# Shaping a nanobody against an SCO family protein

The starting design is a nanobody modelled against an SCO family protein from Alphaproteobacteria. All structures and outcomes here are computed predictions, and none has been tested by experiment.

Target sequence: MIFGIRHLRAPFTARIAMLICTGFLIAALPGCDEDDSWNETDIAGTLPPLDFTMTRAEDGRTVTASDYRGRIVLLYFGYTFCPDVCPTTLSSVTAALDRLGGKASKAQVLFVTVDPARDDSAVLKRYADAFGARVDALRGTPAQLSALAKRYRVAYSVRPETEDRPYEVSHGSAVYVFDRSGEIRLLASSLATGEADVDGLAADLSRLIEGRFQSGWVGRLLTMIGMPA

Starting nanobody: QVQLQESGGGLVQPGGSLRLSCAASGSISRISFMGWYRQAPGKQREPVAISLGPGITRYAEPVKGRFTISRDNAQNKVYLQMNSLKPEDTAVYYCWLFILGGVGASWGQGTQVTVSS

The predicted pose of the binder on its target:
């Protein structure tokens, strides 16, 4: 029926509708939009669908995005010599997955090494296994890594050791969250800090798993017809 | 809260050996990463050796073949055997621990290693 259709008016019209919902139903009216905000940063529609070709460290197989379709994917770039940011980020993500209980089977963490020259498959498998069954480590050729990082605008650098400087690796610390159809949804950028919101991430993941969100194309349609997204 | 205490640093001649020890206080999960980082004067802290679990170790290229990391999970200790020491190994050596499921790394206060004649 009419209220079975999720009403897609944007937040400012939803706020007006909330006041009206308490005031009553002029003729005819809406249910309030239950859930129009995310705990992590909403970046839906800003980056292309998940796509890559990489080698999975666990079994040496070539994997692509299609091998993970149907699951929420949390994509993270790092390396195993990282002393704090990488293992803290992965710990925060897996703590959020633990909060999902049985629903965690519908989520997958992809840990992509930016340092494949030093991170061999045996090391990567051991590293990922320490964080749990939902973490797959991926490795690639320089071209495969570059293509994946460029697709999602991830900056990284690896600077070989010199007499004056140790071997250096830099990378972004954000986690990219894709929905079960492979569309970009969220950016989680404070998971290795004292401000990590593990409960908020878990709630967002649960919402994505259950499909309780507005698709990106619907938001674009609303914008095109003059309604807020 | 885990505290780390390093010992075994000191002054040694080139070609000599030292054994660093690190004791962790508090309860430590059997699932933890432990290791050693170092910082020479005017340089950034860099990895030396890490243990990702039984039989899985990583070494920085400058120390391969000369340094050996080992751990005693029953006593919550990690060791670094340093052989064939060179002047460029002079640094403050920091014990490092990451408890899986925790937040943030734990660091010792450092122990000075000086390789000089």
């Amino acid at each position: 029926m009419i209220f079975g259709i999720r009403h897609l008016r944007a937040p400012f019209t939803a706020r007006i509708a909330m006041l009206i919902c308490t005031g009553f139903l002029i003729a005819a009216l809406p249910g309030c939009d239950e859930d129009d905000s995310w705990n992590e940063t909403d970046i839906a529609g800003t980056l292309p669908p998940l796509d890559f070709t990489m080698t999975r460290a666990e079994d040496g197989r070539t994997v692509t995005a299609s091998d993970y379709r149907g699951r929420i994917v949390l994509l993270y770039f790092g390396y195993t010599f990282c002393p704090d940011v990488c293992p803290t980020t992965l710990s925060s993500v897996t703590a959020a997955l633990d909060r999902l209980g049985g629903k965690a089977s519908k989520a997958q963490v992809l840990f992509v090494t930016v340092d494949p020259a030093r991170d061999d498959s045996a090391v990567l498998k051991r590293y990922a296994d320490a964080f749990g069954a939902r973490v797959d480590a991926l490795r690639g050729t320089p071209a495969q890594l570059s293509a994946l990082a460029k697709r999602y605008r991830v900056a990284y650098s690896v600077r070989p050791e010199t007499e004056d400087r140790p071997y250096e690796v830099s990378h972004g610390s954000a986690v990219y969250v894709f929905d079960r159809s492979g569309e970009i949804r969220l950016l989680a950028s404070s998971l290795a800090t004292g401000e990590a919101d593990v409960d908020g991430l878990a709630a967002d993941l649960s919402r994505l798993i259950e499909g309780r969100f507005q698709s990106g194309w619907v938001g674009r349609l609303l914008t095109m017809i003059g309604m807020p997204a | 809260q885990v505290q780390l205490q390093e010992s075994g640093g000191g002054l040694v001649q080139p070609g000599g050996s030292l054994r660093l020890s690190c004791a962790a206080s508090g309860s430590i999960s059997r699932i933890s990463f432990m290791g050693w980082y170092r910082q020479a004067p005017g340089k950034q802290r860099e990895p030396v050796a890490i243990s990702l679990g039984p039989g899985i170790t990583r070494y920085a290229e400058p120390v391969k073949g000369r340094f050996t990391i080992s751990r005693d999970n029953a006593q919550n200790k990690v060791y670094l055997q340093m052989n064939s020491l060179k002047p460029e190994d002079t640094a403050v050596y920091y014990c490092w621990l990451f408890i899986l499921g925790g937040v943030g790394a734990s660091w010792g206060q450092g122990t000075q290693v000086t390789v000089s004649s």

Residues are numbered sequentially along each chain, not by an antibody scheme.

The nanobody uses both its framework and its binding loops, the CDRs. Its framework residues Tyr37, Pro47 and Trp107, with Trp96 of CDR3, gather around target Phe81 and Pro83. In CDR1, Phe33 rests against target Tyr127, Ala130 and Phe131. In CDR2, Arg58 forms a salt bridge with target Asp119, while Phe98 of CDR3 covers target Pro87 and Thr88.

## Trial 1: I50M

Relative to the starting design, I50M is predicted to favor complex formation. This CDR2 position touches target Phe81 before and after the swap, and binder Ala105 loses a backbone hydrogen bond to target Asp84. Flexible methionine may settle against the ring differently, but the contacts do not explain the gain. Met50 is carried forward.

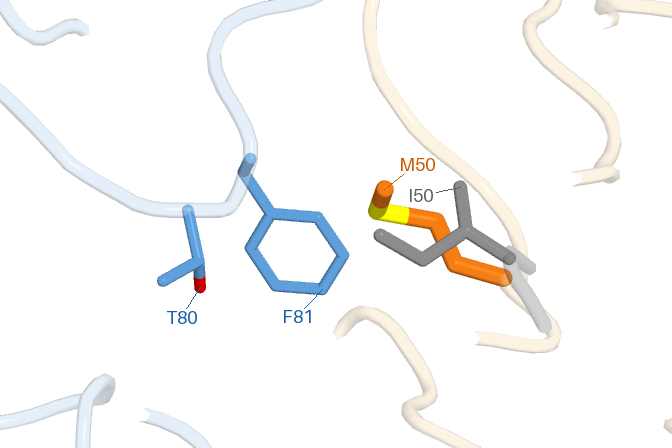
The I50M swap, with the old side chain in gray, the new one in orange and target Thr80 and Phe81 in blue. These views use one predicted model apiece and draw its polar contacts as dashes; the discussion ignores those that don't recur across predictions.

## Trial 2: F33R, R58S and F98I

The binder is changed by F33R, R58S and F98I, and predicted binding is greatly impaired. The variant cannot be placed reliably on the target, so its contacts are unknown. The swaps remove the rings facing target Tyr127 and Pro87, along with the charge paired with target Asp119. Any of these losses could matter, and all three swaps are dropped.

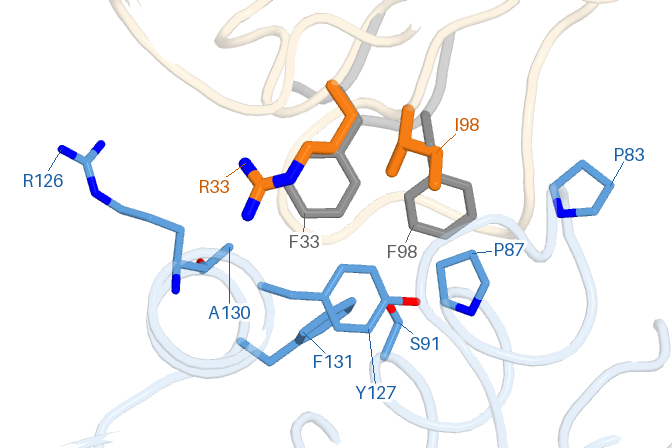
F33R and F98I laid onto the earlier design's pose, near target Pro87, Tyr127 and Phe131.

## Trial 3: L52D

It would seem that L52D leaves predicted affinity lower. Leu52 of CDR2 only grazes target Val123, whereas aspartate forms a salt bridge with target Arg126. However, binder Pro54 loses its backbone hydrogen bond to that arginine, and binder Leu100 loses contact with target Ala130. The new bridge may not repay these losses and the cost of taking a charge partly out of water. Leu52 stays.

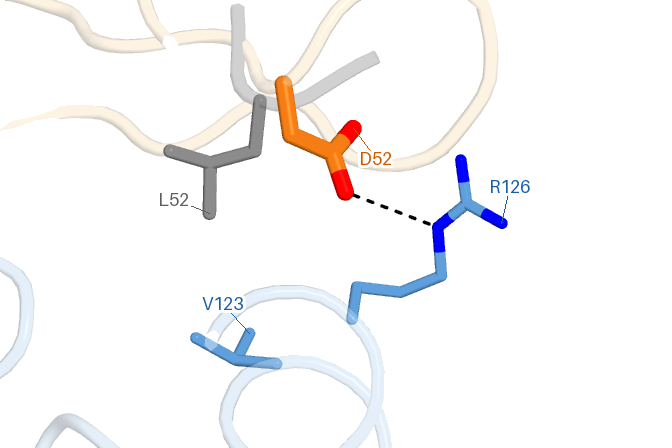
L52D beside target Val123 and Arg126.

## Trial 4: F98L

F98L, when placed in the best design so far, shifts modelled binding very unfavorably. Binder Phe98 lies against Pro87 and Thr88 in a target helix, but no dependable arrangement emerges for the leucine variant. Since leucine is also hydrophobic, the size or flat face of the ring is probably what counts. Phe98 is retained.

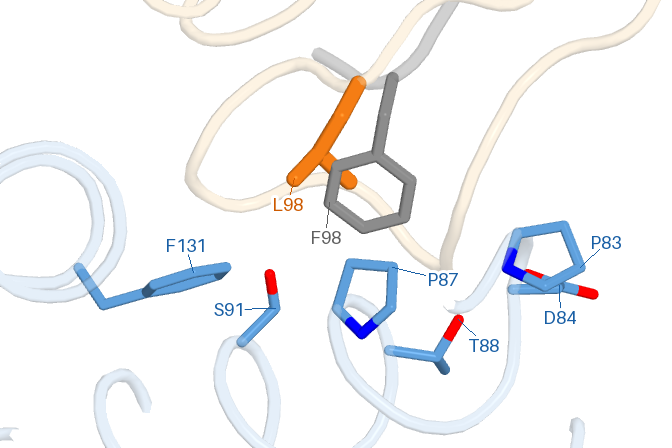
F98L among target Pro83, Pro87, Thr88 and Phe131.

## Trial 5: L100V

Relative to the best design so far, L100V is predicted to favor complex formation strongly. Both side chains at this CDR3 position meet target Ala130 and Phe131. Elsewhere, binder Ile31 gains contact with target Ala130, and binder Pro54 gives up its backbone hydrogen bond to target Arg126.

Valine is shorter than leucine and branches closer to the backbone. One reading is that it preserves the nonpolar contact while letting CDR1 settle against the same helix. Val100 is carried forward with Met50.

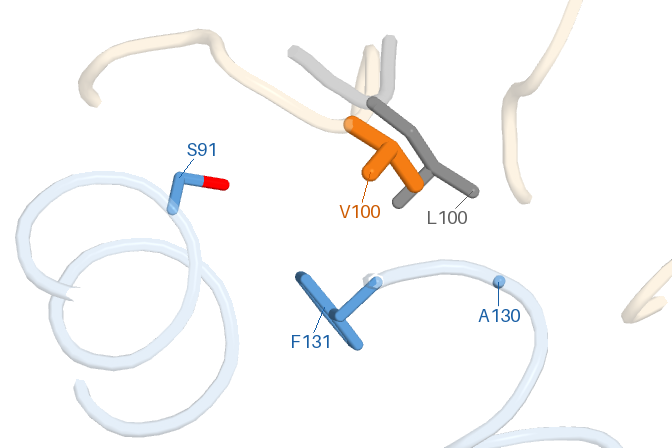
L100V with target Ser91, Ala130 and Phe131.

## Trial 6: M50V, R58S and V100T

The binder receives M50V, R58S and V100T, and what follows is a large impairment of computed binding. Binder Val50 still touches target Phe81, and binder Thr100 still meets target Ala130 and Phe131, although it brings a hydroxyl to that nonpolar patch. Binder Ser58 keeps only target Phe81, losing arginine's links to Thr80, Arg118, Asp119 and Val123.

Binder Leu52 and Ile56 gain contact with target Val123, while binder Ile31 leaves target Ala130. The damage cannot be assigned to one swap, and none is kept.

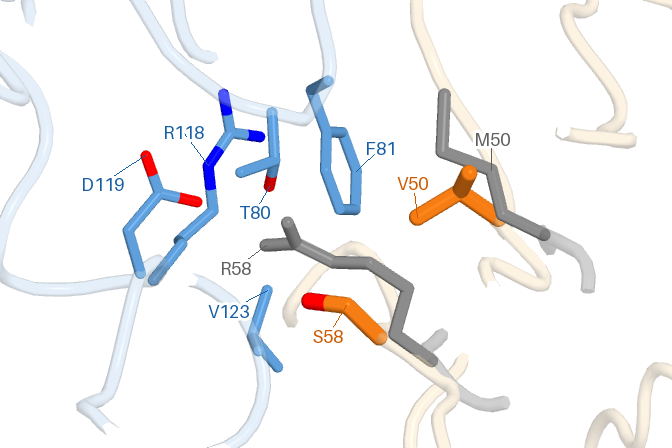
R58S and M50V near target Thr80, Phe81, Asp119 and Val123.

## Trial 7: I56V

I56V appears to leave predicted affinity about where it was. Either residue at this CDR2 position leans on target Arg126, which suggests that the extra carbon of isoleucine contributes little. The best design so far keeps Ile56.

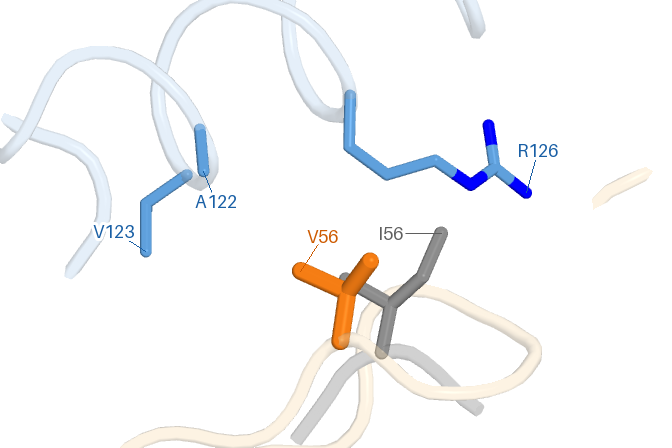
I56V alongside target Ala122, Val123 and Arg126.

## Trial 8: L52F

Placed in the best design so far, L52F shifts modelled binding unfavorably. Leucine only brushes target Val123 and Tyr127, while phenylalanine presses on both and reaches target Thr80. Binder Ile56 and Arg58 also gain contacts, though binder Ala105 no longer rests against target Asp84. A fuller interface need not be a better one, and the contacts give no clear cause for the decline. The swap is dropped.

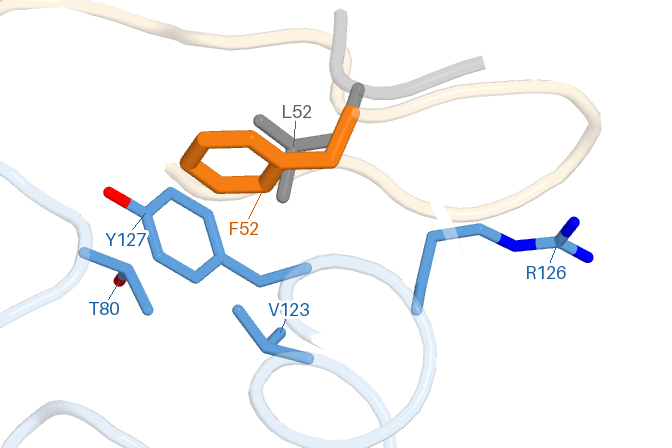
L52F with target Thr80, Val123, Arg126 and Tyr127.

## Trial 9: F33M, R58L and V100F

Relative to the best design so far, F33M, R58L and V100F together are expected to disfavor complex formation strongly. Binder Met33 keeps target Tyr127 and Phe131 but loses Ala130. Binder Leu58 stays against target Phe81 and Val123, without arginine's hydrogen bonds or salt bridge. Binder Phe100 meets the same residues as valine, with much more bulk. Lost packing, lost polar bonds and crowding are all possible causes, and the set is discarded.

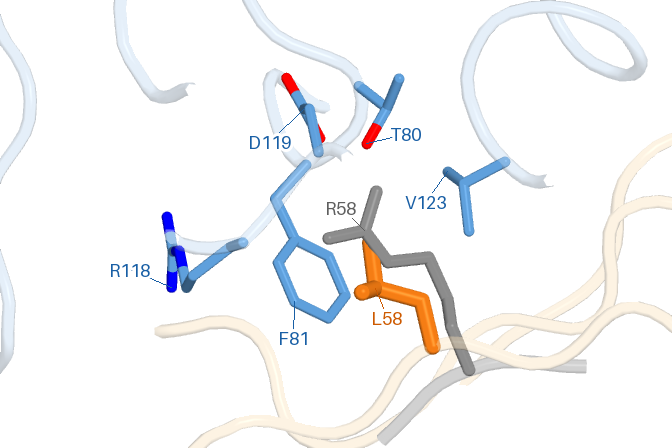
R58L near target Thr80, Phe81, Arg118, Asp119 and Val123.

## Trial 10: M50I, I56V and R58N

The binder is changed by M50I, I56V and R58N, and predicted binding is enhanced. Its restored Ile50 touches target Thr80 as well as Phe81, and its Val56 reaches target Val123 as well as Arg126. Binder Asn58 loses the salt bridge to target Asp119 and the hydrogen bond to target Thr80. It still lies against target Phe81 and Val123 and bonds to the backbone of target Arg118. Binder Leu52 also closes on target Val123 and Tyr127.

CDR2 may fit more snugly as a whole, but no single swap can take the credit. All three are carried forward with Val100.

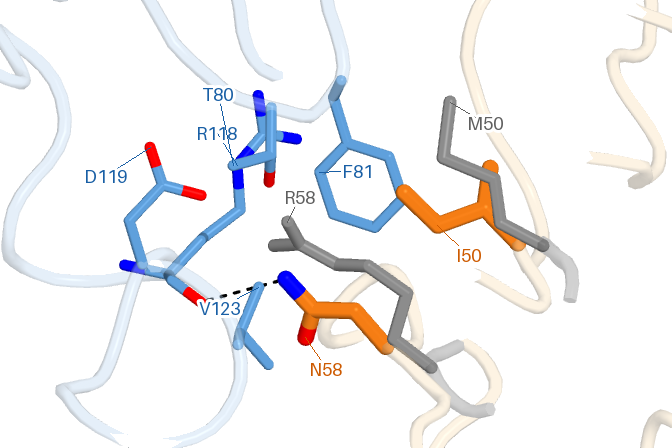
R58N and M50I beside target Thr80, Phe81, Arg118, Asp119 and Val123.

## Trial 11: V103K

It would seem that V103K leaves computed affinity essentially unchanged. Val103 of CDR3 contacts target Thr88, Thr193 and Gly194, whereas lysine merely skims Thr88. Binder Gly102 and Gly104 also lose backbone hydrogen bonds to target Ser91 and Thr88, respectively. The contacts do not show why these losses cost so little. Val103 remains.

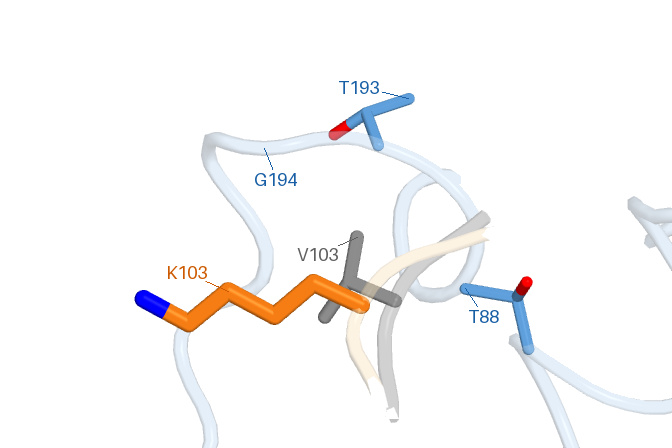
V103K with target Thr88, Thr193 and Gly194.

## Trial 12: L52Y

L52Y, when placed in the best design so far, leaves predicted binding about where it was. Tyrosine keeps leucine's contacts with target Val123 and Tyr127 and hydrogen bonds to the side chain and backbone of target Thr80. The backbone bond to target Arg126 disappears, as does the contact of binder Ile50 with target Thr80, while binder Phe98 gains target Phe131.

The hydroxyl may offset a cost of the larger ring, although phenylalanine was tried with different neighbors. Leu52 is kept.

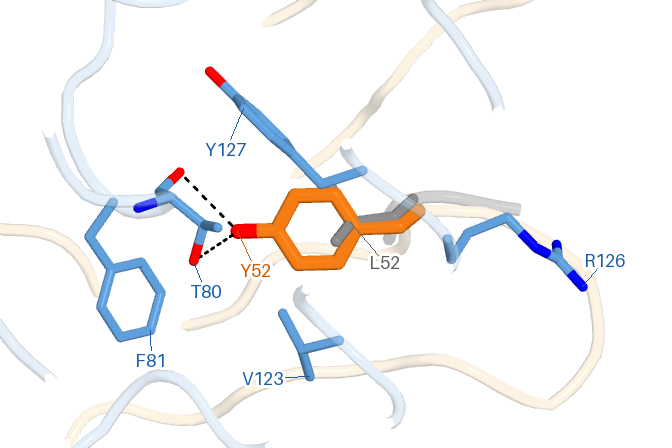
L52Y among target Thr80, Val123, Arg126 and Tyr127.

## Trial 13: F98S

Relative to the best design so far, F98S is predicted to disfavor complex formation. Where the ring covers target Pro87 and Thr88, serine scarcely reaches target Pro83 and Pro87. Binder Ile31 parts from target Ala130, and binder Gly102 and Ala105 lose backbone hydrogen bonds to target Ser91 and Asp84. Together with F98L, this suggests that the ring both fills the site and steadies its surroundings. Phe98 stays.

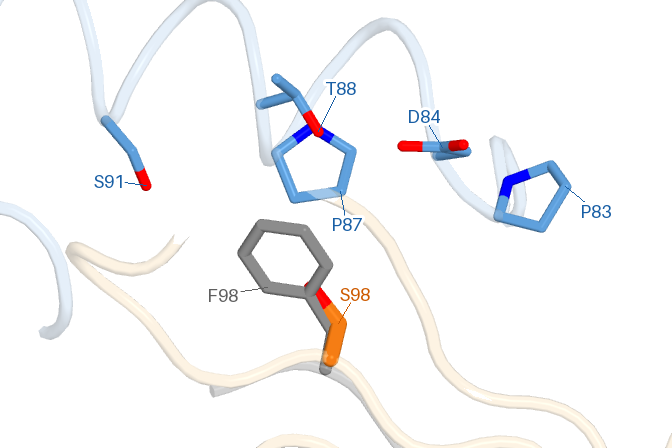
F98S near target Pro83, Asp84, Pro87, Thr88 and Ser91.

## Trial 14: A105G

The binder is changed by A105G, with no appreciable net effect on modelled binding. Glycine gives up alanine's packing against target Asp84 but keeps the backbone hydrogen bond to it, so the methyl group at this CDR3 position seems dispensable. Ala105 is retained.

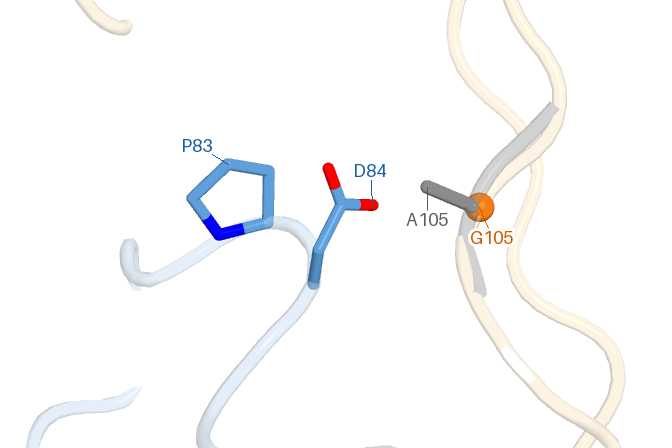
A105G beside target Pro83 and Asp84.

## The final design

The best design overall comes from trial 10. It differs from the start by I56V, R58N and L100V and is predicted to bind far better, with a confidently modelled interface.

Final nanobody: QVQLQESGGGLVQPGGSLRLSCAASGSISRISFMGWYRQAPGKQREPVAISLGPGVTNYAEPVKGRFTISRDNAQNKVYLQMNSLKPEDTAVYYCWLFIVGGVGASWGQGTQVTVSS

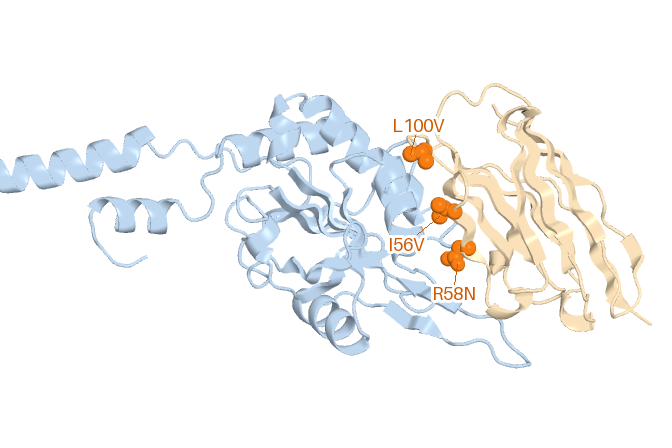
The final complex, with the target in pale blue, the binder in pale orange and the side chains that differ from the start as orange spheres.

## What this target wants from a binder

The predictions favor a largely nonpolar binding face edged with hydrogen bonds. The clearest preferences lie in CDR3: phenylalanine at binder position 98 over target Pro87 and Thr88, and compact valine at position 100 against target Ala130 and Phe131. Binder Phe33 shares that second patch, though it is never varied alone. Binder Tyr37, Pro47, Trp96 and Trp107 enclose target Phe81 and Pro83, and their alternatives are untested.

In CDR2, the favored combination is Ile50, Leu52, Val56 and Asn58. These moderately sized side chains cover target Phe81 and Val123 and keep a hydrogen bond to the backbone of target Arg118, without needing a salt bridge. Methionine also suits binder position 50 in the starting design, and tyrosine at 52, lysine at 103 and glycine at 105 are each tolerated without gain.

The predictions argue against leucine or serine at binder position 98 and aspartate or phenylalanine at 52. Serine and leucine at 58 also warrant caution, although they appear only alongside other swaps.